# Fitting a nanobody to a charged patch of helix and strand

How do you grip a surface where acids and bases sit side by side, with hydrophobic groups scattered among them? Covering the greasy parts means stripping water from nearby charges, which then need new partners. That is the problem posed by our target, a PH domain-containing protein from the fungal group Leotiomyceta.

Here is the target: MFYNALIRTHHITSRKKVSALKRAADIHNCFVLLRSGGCPGIMYVEAKDQDAVESWVTVVRKLRYKDFQLATRPGPLHDENQTELRGQKQVPQTKMRDTRAGLSEVETVKEFGSLMEQRGVWKWWRKGMGYVG

And here is the starting nanobody: EVQLVESGGGLVKPGGSLRLSCAASGFTNRILHDAWFRQAPGKEREFVSKIYITGDIEYADSVKGRFTISRDNAKNSLYLQMNSLRAEDTAVYYCARAVIRDRKKIYIWGQGTLVTVSS

Co-folded model of the target and the binder:
Amino acid sequence: MFYNALIRTHHITSRKKVSALKRAADIHNCFVLLRSGGCPGIMYVEAKDQDAVESWVTVVRKLRYKDFQLATRPGPLHDENQTELRGQKQVPQTKMRDTRAGLSEVETVKEFGSLMEQRGVWKWWRKGMGYVG
Amino acid sequence: EVQLVESGGGLVKPGGSLRLSCAASGFTNRILHDAWFRQAPGKEREFVSKIYITGDIEYADSVKGRFTISRDNAKNSLYLQMNSLRAEDTAVYYCARAVIRDRKKIYIWGQGTLVTVSS
């Protein structure tokens, strides 16, 4: 069972803060994706343990980003790509989840969304962001 | 390891059409988008078109309305339909895949296919 959370901020630009988040992702064995360099700032965190996700989120809170919102609180991850009820055209499904920890950055919301789709959390992410549809 | 192989380049007269194909082999996690770039002699490589995993598409202004990008996920293949070709479209065309590797965005490049538009 995996766990994830979603955070919004005004934007993510401080290299000192991002370095702290990178170290925290490694310490807590989390996969982390940031949308940096633009508004809004977006953070996605995923790990095998809910405590790991919560610990990483706590580090974000301590860094005091402007307009911090916990858009989706730490909770169980549901892989939308592994349900036959989706009926959507996708890249070929794999049973193995990419579990490699570490923090990566993308500059655009579209690139962020590509990874959310690939990780099977597209609808969850859109709901958390307020992109109803 | 992913590899990208382009095909479909050739000589065509102005106003003609060509369809480029790009076969991807291997599996890659953390894919951001697939894209076509081109490089004319003596010029820098320039963006032509990209398609995101979500299906969103972007085109360079110079090719809008003439070129169409598409992807066949079952065949792991990317295509570029080029219509109404012009002499300035002459270039080596590259298939590319943007991925996160070692926590950084990088492009994986194909070897290129030559398109020549000439009378």

Every structure and every verdict on binding comes from computation, not measurement. Numbering runs sequentially along each chain, with no antibody scheme. Each round makes replacements in the running best and is judged against it.

## CDR1 and CDR2 along the helical face

Round 1 pairs L32→N in CDR1 with T54→R in CDR2, and is predicted to destabilize the complex greatly. In the starting design, L32 lies against the target's V106, E111 and L115, while its backbone hydrogen-bonds to S114. Binder T54 rests on target W122. The variant cannot be placed with confidence. Putting an amide and a long cation at these packing sites could hurt either way, and we cannot divide the blame.

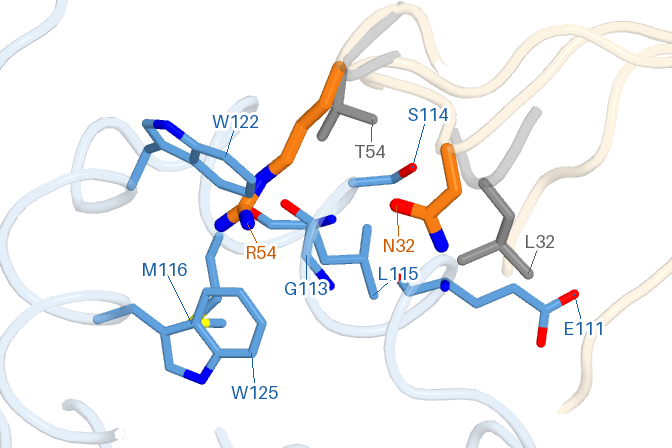
L32→N and T54→R, laid onto the earlier pose near target E111, L115 and W122, with old side chains gray, new ones orange and target residues blue. In every panel, a dashed line is a polar contact in that particular model; the text goes by what most predictions agree on, which may be fewer bonds.

Round 2 tries T54→S alone, and by the model the nanobody is less likely to bind. Serine keeps the hydroxyl but lacks threonine's methyl group. That methyl plausibly supplies the packing against target W122, though we have no reliable pose to confirm it.

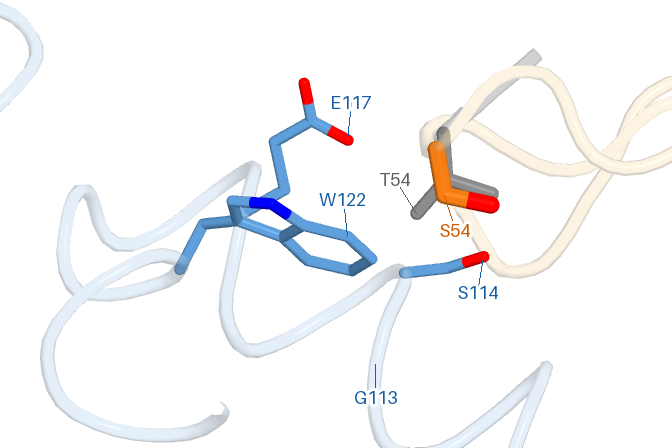
T54→S beside target G113, S114, E117 and W122.

With L32→H in round 3, binding becomes far less likely in the model. The variant's placement is uncertain, so consider what leucine offers: a branched hydrocarbon against target V106 and L115. A flat, polar imidazole is probably a poor substitute there.

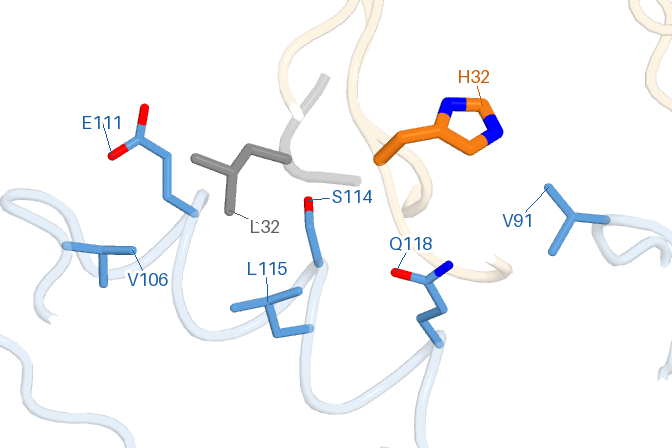
L32→H, laid onto the earlier pose, with target V106, E111, S114 and L115.

Round 4 combines R30→K in CDR1 with T54→S, and the predicted destabilization is large. Look at what R30 does on the target: it leans on F31, forms a salt bridge with D98 and hydrogen-bonds to the backbone of R100, despite the nearby positive charges of R100 and R119. Its own backbone bonds to target Q118. No dependable pose emerges, but the pair fares worse than T54→S alone, suggesting that lysine's charge cannot stand in for arginine's broad guanidinium group.

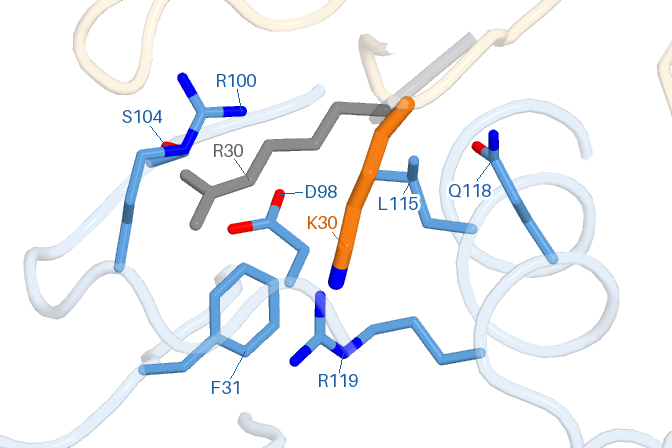
R30→K among target F31, D98, R100 and R119.

## CDR2 on the helix, CDR3 at the strand

In round 5 we have Y52→I in CDR2 and R103→L in CDR3, a combination the model finds much less likely to bind. Binder Y52 normally lies across target K110 and E111. Binder R103 pairs with target D26 and touches target L103. An aromatic ring and a charge disappear together, and without a trustworthy pose we cannot tell which matters. The starting design is still the running best.

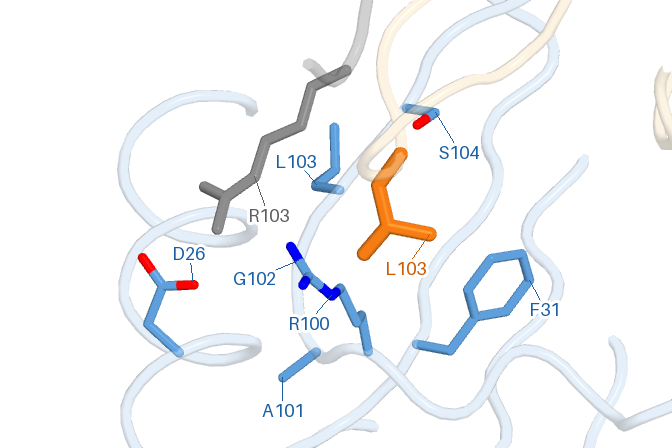
Binder R103→L near target D26, F31 and L103.

Round 6 brings I53→V in CDR2 and R103→G in CDR3, which together are predicted to stabilize the complex greatly. Valine keeps the backbone hydrogen bond and the packing with target S114, while its other contact shifts from E117 to Q118. Glycine gives up the contacts with target D26 and L103, but makes a backbone-to-backbone hydrogen bond with E105 in the target's strand. Binder I100 also gains contact with target V106.

Perhaps glycine's flexibility lets CDR3 settle against the strand, although neither replacement is tested alone. We carry both forward as the running best.

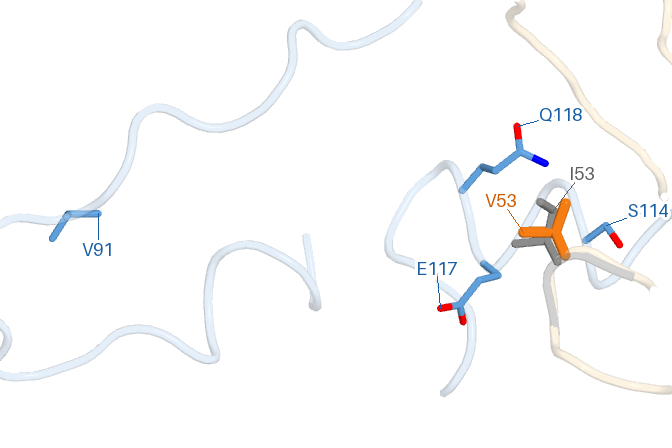
I53→V beside target S114, E117 and Q118.

## CDR1 beside the target's loop

Round 7 is R30→L, and the modelled complex is strongly destabilized. Leucine still touches target F31 and now reaches L115, but it can neither pair with D98 nor donate a side-chain hydrogen bond to the backbone of R100. Over in CDR3, binder I100 loses target V106. Hydrophobic contact apparently does not repay these losses.

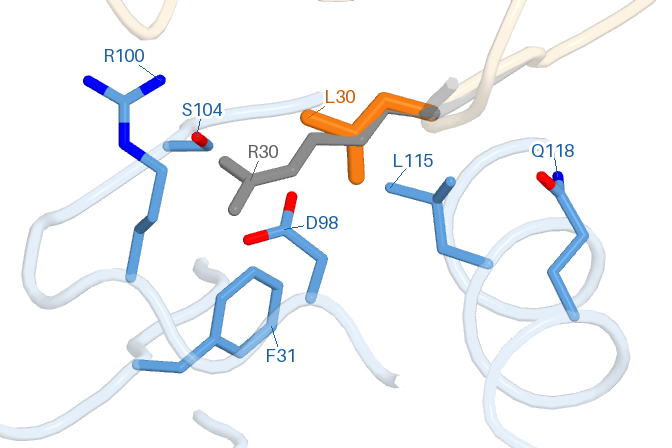
R30→L with target F31, D98, R100 and L115.

For round 8, R30→Y comes with E58→V in CDR2, leaving the nanobody far less likely to bind, by the model. Both original residues form salt bridges, R30 with target D98 and E58 with target K110. Neither neutral replacement can do that. This is a reasonable explanation, but the pose is unresolved and the cost of E58→V alone is unknown.

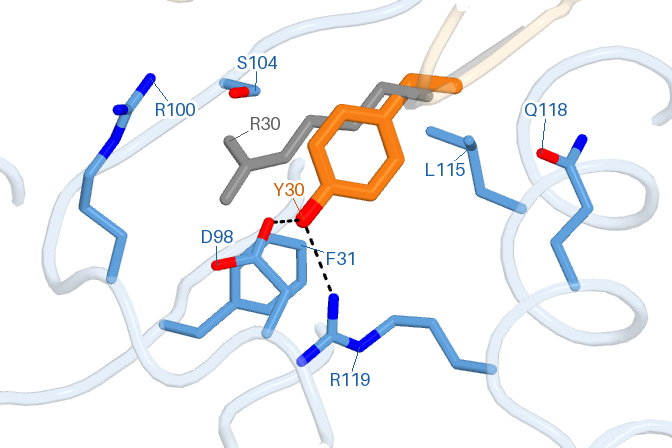
R30→Y among target F31, D98, R100 and Q118.

Round 9, N29→K in CDR1, leaves predicted stability about the same. The asparagine only grazes target D98 and R100. Lysine rests against D98, yet forms no salt bridge despite the opposite charge. This looks like a peripheral position, and the running best keeps N29.

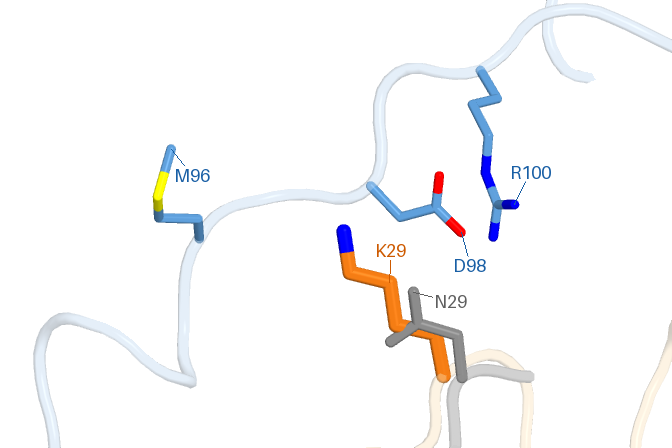
N29→K near target M96, D98 and R100.

## Around the target's K110 and E111

Round 10 introduces Y52→E, for which the model predicts a much less stable complex. You might expect glutamate to pair with target K110, but target E111 is right next door. With no credible pose, we can only infer that the acid meets repulsion there while giving up the ring's packing against both side chains.

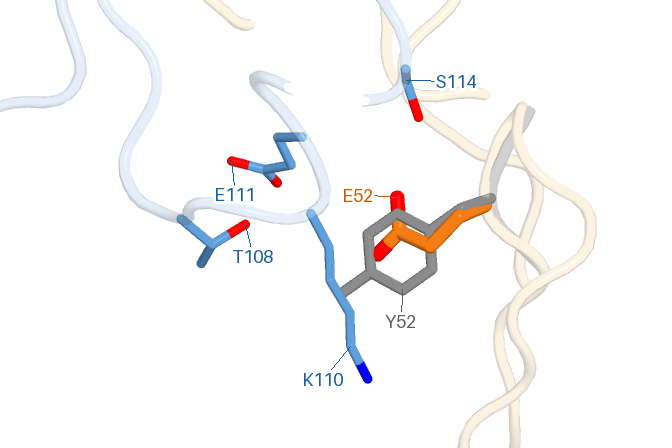
Y52→E, laid onto the earlier pose, with target T108, K110, E111 and S114.

T54→W and G103→I arrive together in round 11, and the modelled likelihood of binding falls steeply. Tryptophan may be too bulky for threonine's place against target W122. Isoleucine, being beta-branched, may restrict the backbone that G103 presents to target E105. The variant has no well-defined placement, so either or both could be responsible.

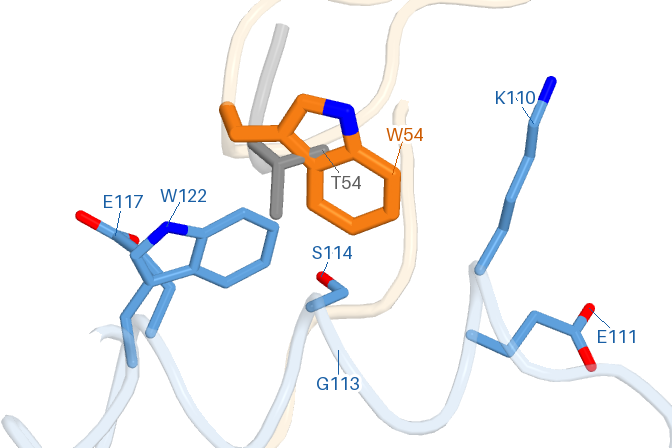
T54→W near target G113, S114, E117 and W122.

Round 12 makes the CDR1 replacement H33→Y, which is predicted to stabilize the complex. Histidine hardly reaches target E111, whereas tyrosine packs against it. The larger ring presumably closes a gap, joining binder L32 and Y52 around that glutamate. Y33 enters the running best alongside V53 and G103.

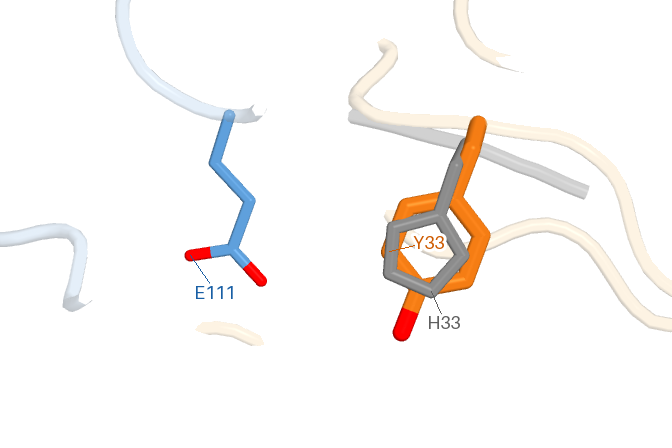
H33→Y beside target E111.

In round 13, Y52→K makes binding far less likely, according to the model. This mirrors round 10: a positive charge could suit target E111, but it would sit beside target K110. Again the pose is uncertain, and the failure of both charges points to the lost ring as a shared cause.

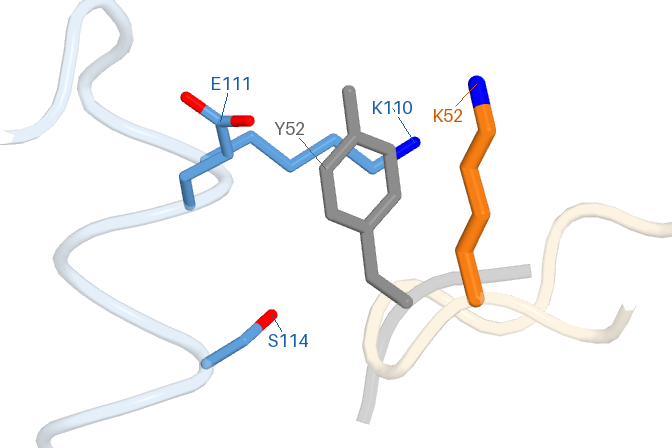
Y52→K with target K110, E111 and S114.

Round 14 tests Y52→D, and a large destabilization is predicted. Aspartate is short and charged, with little surface to lay across target K110 and E111. We have no reliable structure, but every variant lacking this tyrosine, including the paired isoleucine variant, is consistent with a need for broad, neutral packing.

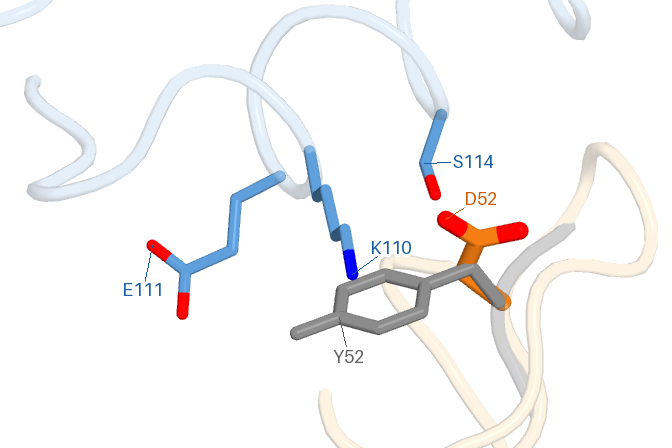
Y52→D, laid onto the earlier pose, beside target K110, E111 and S114.

## Between the target's F31 and D98

Round 15 makes R30→W, and by the model this nanobody is less likely to bind. Tryptophan lies against target F31 and L115, hydrogen-bonds to D98 and retains the backbone bond to Q118. Gone are the salt bridge and the contacts with target R100. Keeping a polar link to D98 may explain why the penalty is milder than leucine's, although the two are tested in different backgrounds. R30 stays.

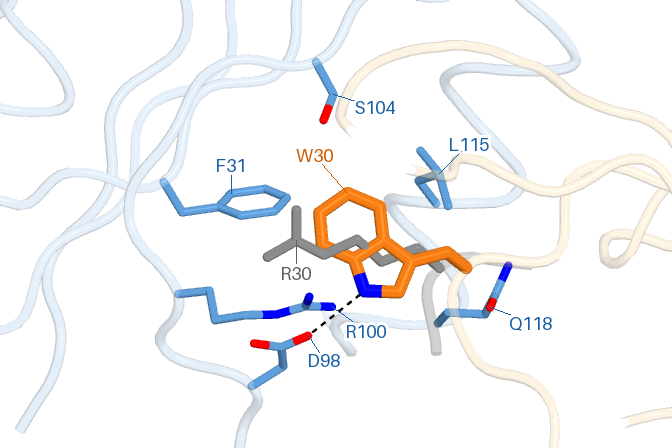
R30→W among target F31, D98, R100, L115 and Q118.

## The whole interface

The best design overall is that of round 12, carrying H33→Y, I53→V and R103→G. Its interface is modelled with confidence, and it is predicted to be far more likely to bind than the starting nanobody.

Here is its sequence: EVQLVESGGGLVKPGGSLRLSCAASGFTNRILYDAWFRQAPGKEREFVSKIYVTGDIEYADSVKGRFTISRDNAKNSLYLQMNSLRAEDTAVYYCARAVIRDGKKIYIWGQGTLVTVSS

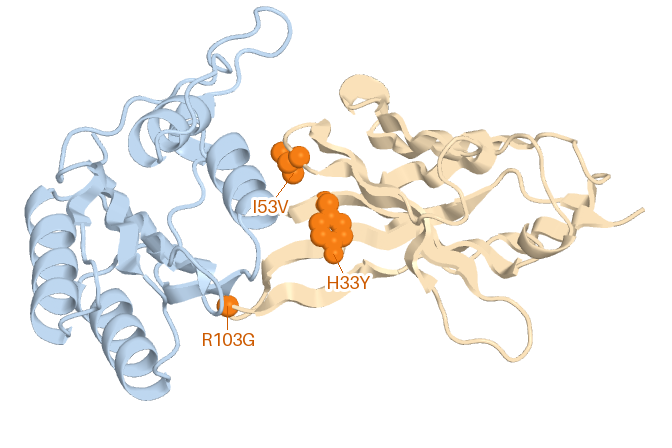
The whole final complex, with the target pale blue, the binder pale orange and the side chains that differ from the start as orange spheres.

So what does this target want? In the binder's CDR1, the predictions favor arginine at 30, which engages target F31, D98 and the R100 backbone at once. They favor leucine at 32 against target V106 and L115, and tyrosine at 33 against E111. Position 29 accepts either asparagine or lysine.

In CDR2, they favor tyrosine at 52 across target K110 and E111, and a compact threonine at 54 against G113 and W122. Valine at 53 and glycine at CDR3 position 103 are favored as a pair, their backbones bonding to target S114 and E105 respectively. Binder E58 and K105 form salt bridges with target K110 and E111, and binder I100 covers target V106, though none of these three is tested alone.

The predictions argue against a charge of either sign at 52, a polar side chain at 32, trimming the methyl from 54, and trading the arginine at 30 for a residue that offers only part of its chemistry.